The target was dihydroorotase from Christiangramia.

Target sequence: MKKFCFVSMLLIFFISFSANAQNSFNDIKVGETLIIQDSEQYQYSHIDFPRPNFIIKTGGIADYKKLVGTRVVVTRIETEGEETRVSLKRKDGKKFFGSFALVSANLEKAITSGELKR

Starting minibinder sequence: DEEEIKDFKEMAKIFEDMAEYYKEENPGNPEKIKLVEELEKLIREFERLIEEGASVEELDKILKKMFDLLKKIQN

All structures and outcomes described here were computed, and none was tested by experiment.

## Round 1

The change Y21R replaced a tyrosine in the binder's first helix that lay against target Lys89 and Leu102. It was predicted to be very harmful, and the starting design remained the incumbent. The variant could not be placed on the target with confidence. Arginine probably lost the ring's fit against Leu102 while bringing positive charge near Lys89.

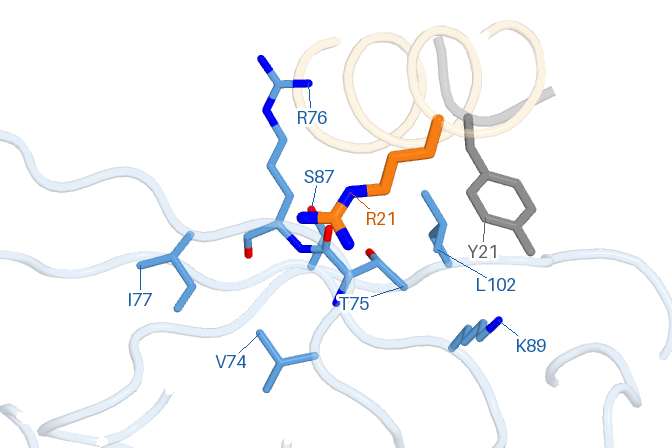
Y21R laid onto the earlier pose near target Arg76, Lys89 and Leu102, with the old side chain gray, the new one orange and target residues blue. In every panel, a dashed line is a polar contact in that particular model; the text follows the consensus of the predictions, so the two can differ.

## Round 2

Binder Ile14, in the first helix, rested on target Pro50 and Phe100 before the change I14F. The substitution was predicted to be strongly harmful and was dropped. No reliable complex emerged, suggesting that an aromatic ring was too bulky here despite the nonpolar surroundings.

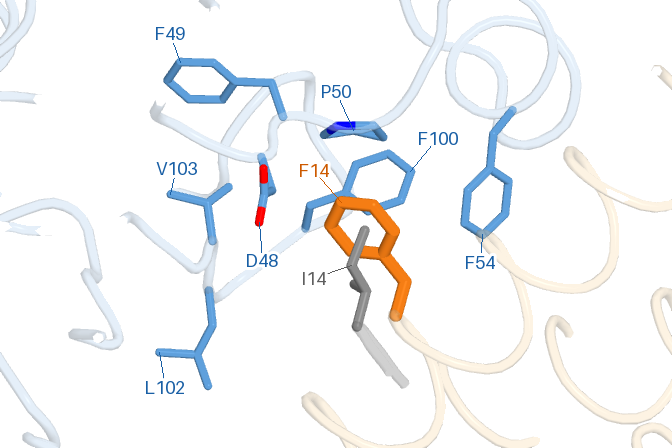
I14F beside target Pro50, Phe54 and Phe100.

## Round 3

D7E and F8P altered neighbors in the first helix. Both original residues touched target Phe54, and binder Asp7 also met target Arg51 in a salt bridge. Together the changes were predicted to be very harmful, leaving the binding pose uncertain. Proline, which disrupts helical hydrogen bonding, was the likelier cause, although neither change was tried alone.

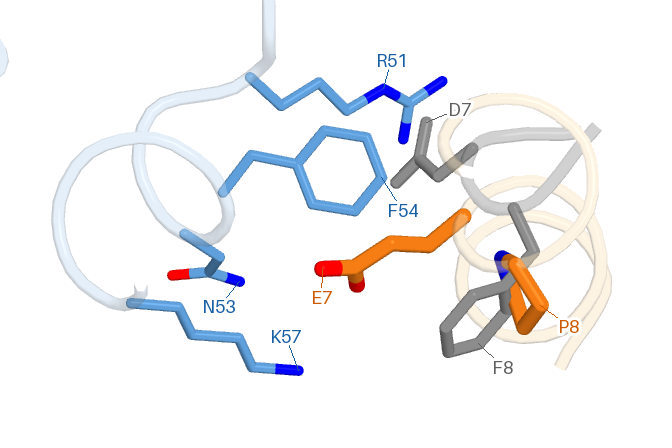
D7E and F8P near target Arg51 and Phe54.

## Round 4

M18E put an acidic residue in the first helix where methionine had contacted target Phe100 and Ala101. This was predicted to be helpful, and the variant became the incumbent.

Binder Glu18 kept those contacts and added hydrogen bonds to the backbone of target Ala101 and Leu102. Binder Phe15 and Leu70 now reached target Phe100, while binder Tyr21 left target Lys89. A carboxylate can accept hydrogen bonds from exposed backbone amides, which probably anchored this loop more precisely than methionine could.

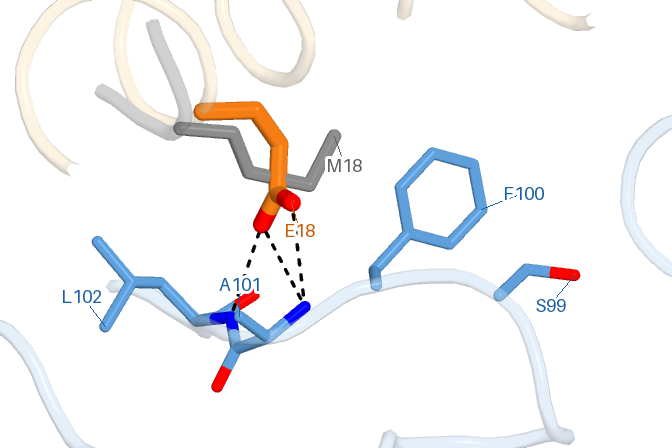
M18E beside target Phe100, Ala101 and Leu102.

## Round 5

I14Y exchanged the isoleucine against target Pro50 and Phe100 for tyrosine. Relative to the new incumbent, it was predicted to be highly harmful.

Binder Tyr14 hydrogen-bonded to the backbone of target Asp48 and Phe49 and touched Asp48, Pro50 and Phe54, but no longer Phe100. Binder Phe15 gained contact with target Phe54 as binder Asp7 and Phe8 lost it. As with phenylalanine, the ring seemed too large, and the added hydrogen bonds did not compensate for the rearranged packing.

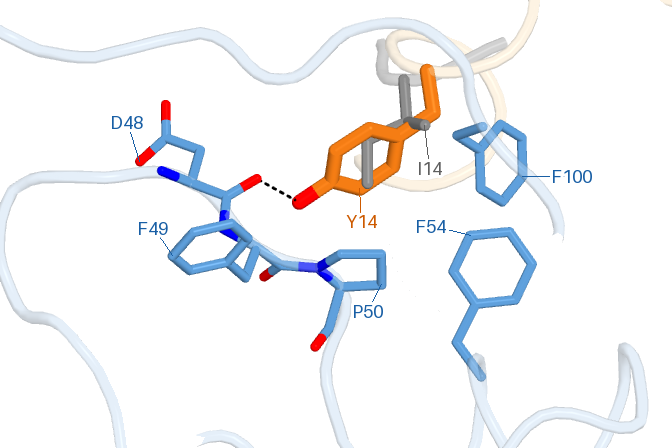
I14Y among target Asp48, Phe49, Pro50, Phe54 and Phe100.

## Round 6

In the incumbent, Glu10 of the first helix formed a salt bridge with target Arg51. The change E10W was predicted to be harmful and was not kept. Tryptophan lay against target Asp48 and hydrogen-bonded to the Phe49 backbone, but lost contact with Arg51. Its bulky ring may have been a poor match for this charged stretch of loop.

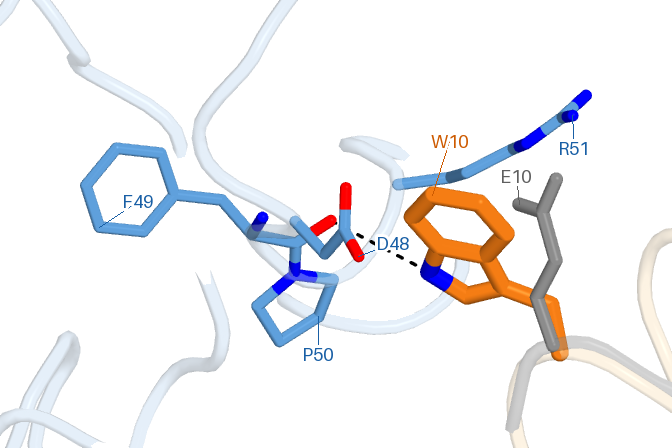
E10W near target Asp48, Phe49 and Arg51.

## Round 7

I14K and E18L were made together. Binder Ile14 had touched target Pro50 and Phe100, while binder Glu18 had contacted Phe100 and Ala101 and bonded to the Ala101 and Leu102 backbone. The pair was predicted to be severely harmful.

Lysine kept Pro50 and hydrogen-bonded to the target's Asp48 backbone, while leucine touched Ala101 and Leu102 without hydrogen bonding. Neither reached Phe100. Binder Phe15 and Leu70 also left that ring, and binder Tyr21 left target Ala101. The hold on this loop appeared to loosen, though the two changes could not be separated.

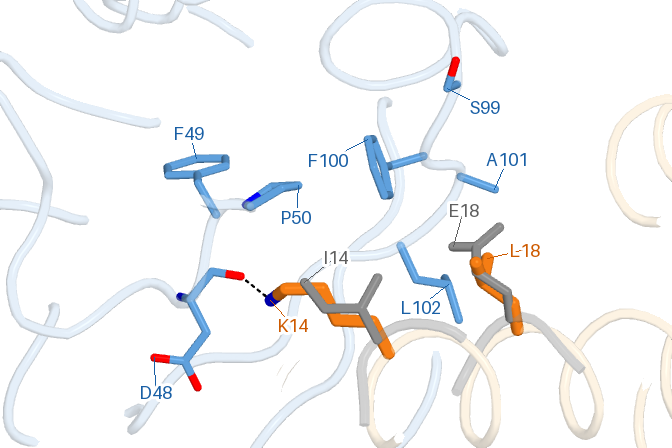
E18L and I14K with target Asp48, Pro50, Phe100, Ala101 and Leu102.

## Round 8

E20G and E24D replaced two glutamates of the first helix, each salt-bridged to target Arg76. The combination was predicted to be harmless but offered no gain, so the incumbent stayed. Neither new residue made a lasting contact with the target. These salt bridges probably contributed little, as is common for charge pairs exposed to water.

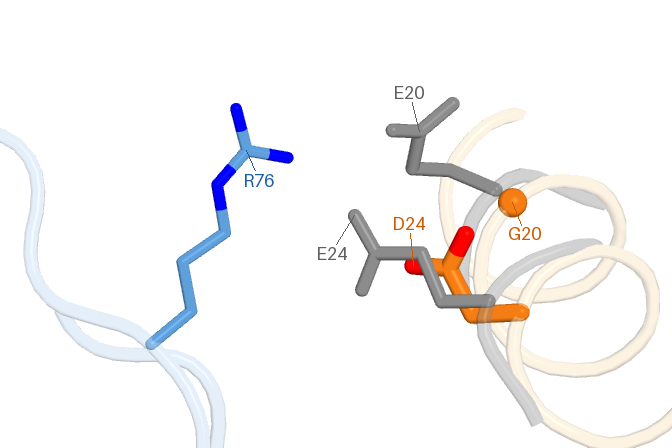
E20G and E24D near target Arg76.

## Round 9

The changes M11I and F15Y affected first-helix residues that lay on target Phe54 and Phe100, respectively. They were predicted to be harmless, without improving on the incumbent, and were set aside. Isoleucine and tyrosine each kept the original partner, presumably because both preserved roughly the size and packing surface of the residues they replaced.

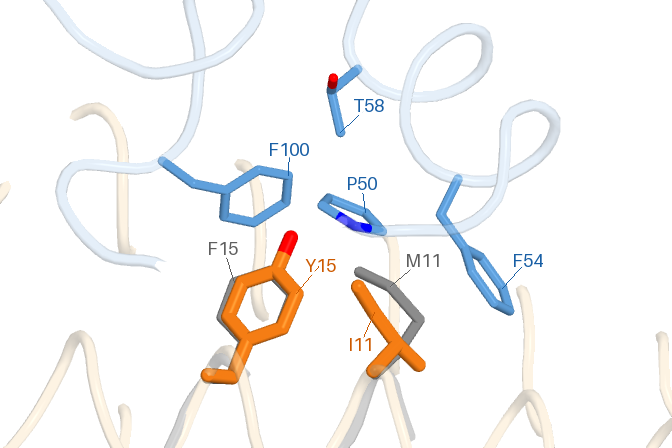
M11I and F15Y beside target Phe54 and Phe100.

## Round 10

M11A was paired with Q74E. Binder Met11 had touched target Phe54, and Gln74, in the binder's third helix, had lain along target Lys95 and hydrogen-bonded to the Ser99 backbone. This variant was predicted to be very harmful.

Alanine still touched Phe54 and glutamate still touched Lys95, but the bond to Ser99 disappeared. Binder Phe15 moved onto target Phe54, and binder Asp7 and Phe8 lost it. Either the much smaller side chain at position 11 or the loss of glutamine's hydrogen-bond donor could have been responsible.

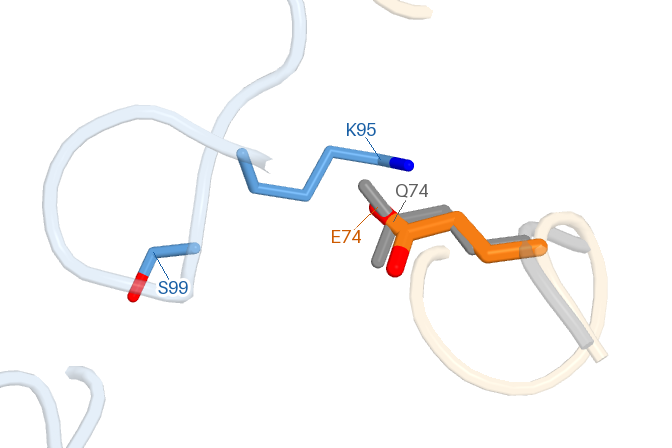
Q74E near target Lys95 and Ser99, with the old binder laid onto the new pose.

## Round 11

Y22S shortened a first-helix residue that rested on target Ala101. The change was predicted to be harmful. Serine made no persistent target contact, and binder Phe15 and Leu70 lost touch with target Phe100. The tyrosine ring may therefore have helped seat the whole loop against the binder.

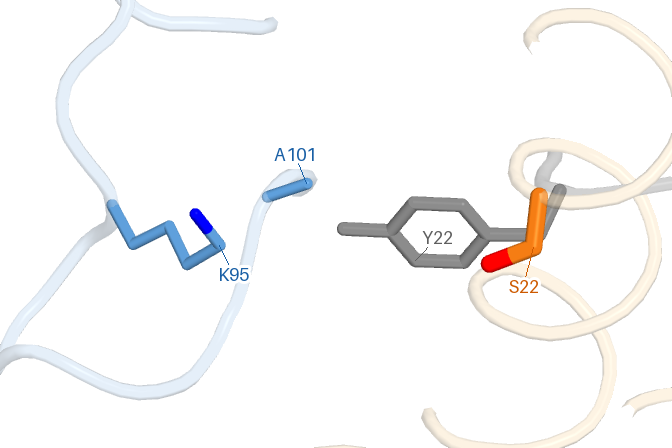
Y22S near target Lys95 and Ala101.

## Round 12

F15Y returned alongside Y21N. In the incumbent, binder Phe15 touched target Phe100, and binder Tyr21 covered target Ala101 and Leu102. The two changes were predicted to be strongly harmful, and no trustworthy pose was obtained. Because F15Y had been tolerated in round 9, suspicion fell on Y21N, which, like Y21R, removed the aromatic surface facing Leu102.

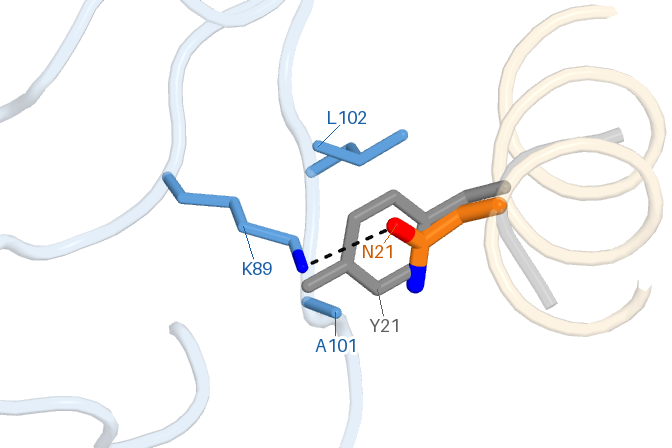
Y21N near target Lys89, Ala101 and Leu102.

## Round 13

E20R reversed the charge of a binder residue salt-bridged to target Arg76, and L63F enlarged a third-helix residue that touched target Phe54. Jointly they were predicted to be helpful, and both were carried forward in a new incumbent.

Binder Phe63 spanned Phe54, Lys57 and Thr58 on a target helix. Binder Arg20 lay against target Arg76 despite their like charges. The broader packing of phenylalanine was a plausible source of the gain, but arginines can also stack on one another, and neither change was isolated.

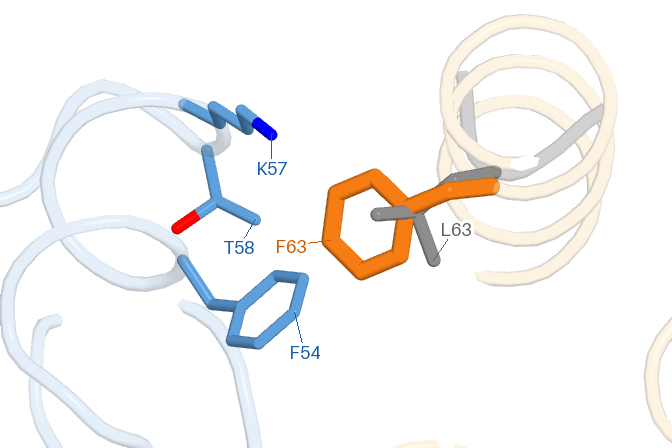
L63F against target Phe54, Lys57 and Thr58.

## Round 14

E18R and F63W came next. Binder Glu18 had held the target's Phe100 to Leu102 segment through packing and backbone hydrogen bonds, and binder Phe63 had covered target Phe54, Lys57 and Thr58. The pair was predicted to be highly harmful, with no dependable placement of the binder. Arginine cannot accept hydrogen bonds as glutamate does, and tryptophan may have crowded the target helix, so either could have contributed.

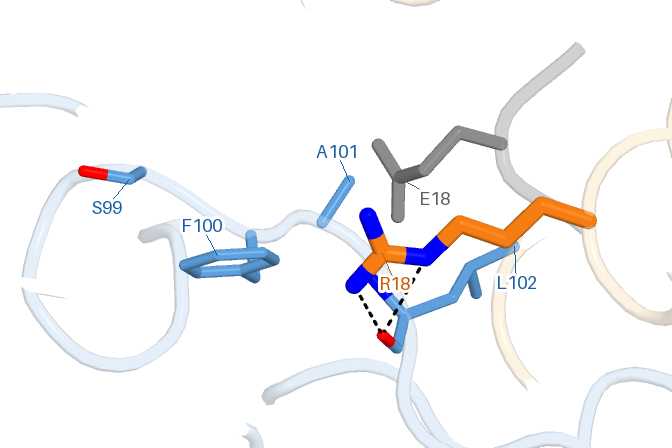
E18R beside target Phe100, Ala101 and Leu102.

## Round 15

Binder Lys64, in the third helix, had no regular contact with the target before the change K64Y. Tyrosine here was predicted to be harmless, with no advantage, and was not adopted. It reached target Lys57, while binder Met11 lost contact with target Pro50. Touching a flexible lysine at the rim probably added little.

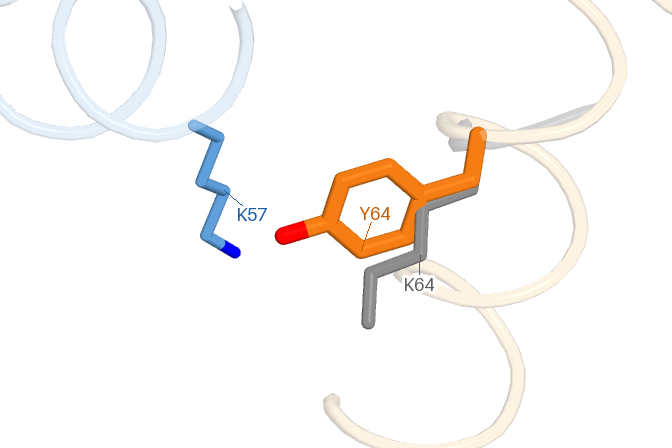
K64Y near target Lys57.

## Round 16

E10H replaced the binder glutamate salt-bridged to target Arg51. It was predicted to be harmless, and the incumbent was retained. Histidine touched target Asp48 and Arg51 and hydrogen-bonded to the Phe49 backbone. Binder Lys6 no longer lay near the like-charged Arg51, and binder Phe63 lost target Lys57. The salt bridge thus seemed replaceable, perhaps because histidine, smaller and more polar than tryptophan, stayed in contact with Arg51.

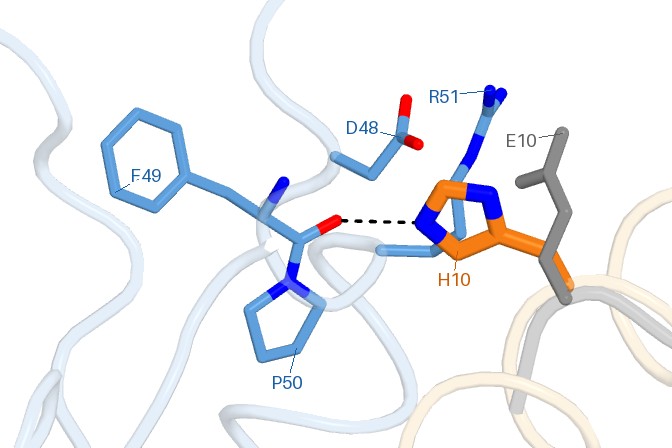
E10H with target Asp48, Phe49 and Arg51.

## Round 17

I14L and F63Y modified the binder residues facing target Pro50 and Phe100, and target Phe54, Lys57 and Thr58, respectively. These conservative changes were predicted to be harmful in combination.

Leucine kept both partners. Tyrosine kept Phe54 and Thr58 and hydrogen-bonded to the Phe54 backbone, but lost Lys57. Elsewhere, binder Asp60 and Phe67 gained packing on target Lys57 and Phe100, respectively, and binder Glu10 approached the like-charged target Asp48. The contacts did not clearly explain the decline or assign it to either change.

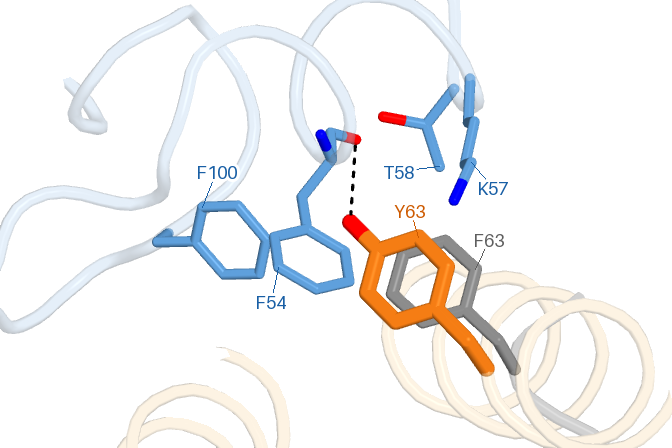
F63Y near target Phe54, Lys57, Thr58 and Phe100.

## Round 18

M11Q was combined with F67M. Binder Met11 had contacted target Pro50, Phe54 and Phe100, and Phe67, in the binder's third helix, had contacted target Thr58 and Ser99. The result was predicted to be harmless but no better, so neither was kept. Glutamine retained only Phe54, while methionine touched Thr58 and Phe100. Both positions seemed to accept a flexible side chain of reasonable length.

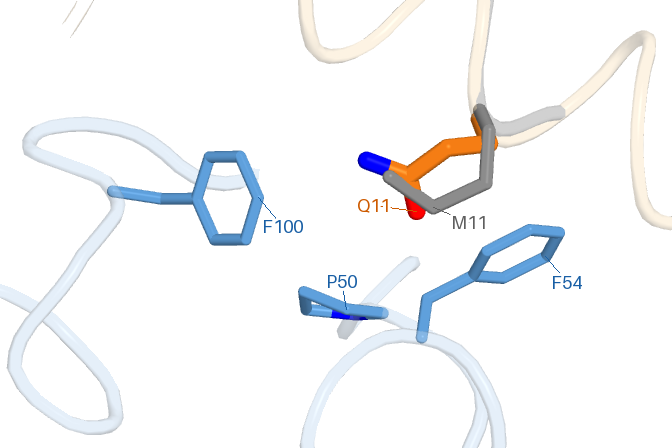
M11Q among target Pro50, Phe54 and Phe100.

## Round 19

K41R changed a lysine in the binder's second helix that made no sustained target contact. It was predicted to be harmless and left the incumbent in place. Arginine likewise stayed clear of the target, as expected for a charge-preserving change away from the interface.

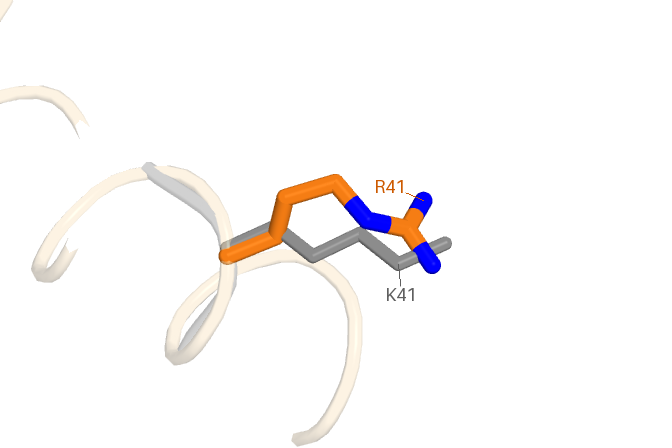
K41R, with no target residue close enough to be drawn.

## Final design

The best design was the incumbent from round 13, carrying M18E, E20R and L63F. It was predicted to be far better than the starting design, and its interface was modelled with confidence.

Final sequence: DEEEIKDFKEMAKIFEDEARYYKEENPGNPEKIKLVEELEKLIREFERLIEEGASVEELDKIFKKMFDLLKKIQN

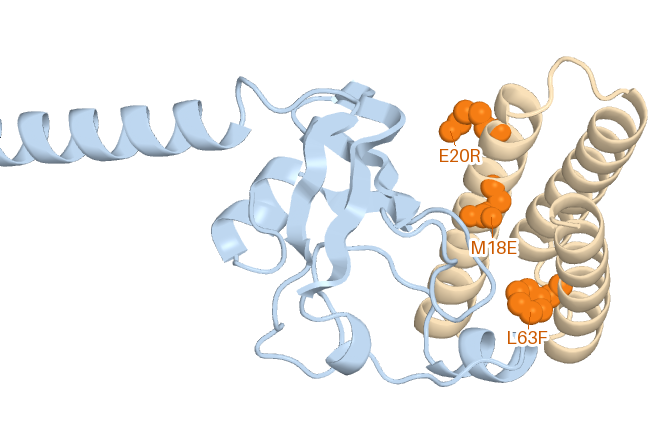
The final complex, with the target pale blue, the binder pale orange and side chains that differ from the start shown as orange spheres.

## What the predictions favored

The predictions favored a close hold on the target's Phe100 to Leu102 loop. Glutamate at binder position 18 supplied backbone hydrogen bonds, tyrosines at 21 and 22 provided aromatic packing in the designs that held this loop well, and Phe15 and Leu70 lay on target Phe100. Isoleucine was preferred at binder position 14, between target Pro50 and Phe100.

On the target helix bearing Phe54, Lys57 and Thr58, the favored design presented phenylalanines at binder positions 8 and 63, although the benefit of Phe63 was seen only together with Arg20. Medium-sized side chains sufficed at binder positions 11 and 67, and tyrosine was tolerated at 15. Binder Gln74, bonded to the target's Ser99 backbone, appeared worth keeping. The salt bridges to target Arg76 were dispensable, and histidine could replace the glutamate facing Arg51 at binder position 10.

The predictions argued against aromatic rings at binder position 14, tryptophan at 10, arginine at 21 and serine at 22. With less certainty, because the changes came in pairs, they also disfavored proline at 8, alanine at 11, lysine or leucine at 14, leucine or arginine at 18, asparagine at 21, rings larger than phenylalanine at 63 and glutamate at 74. New hydrogen bonds did not pay off when they came at the cost of packing around target Phe54 and Phe100.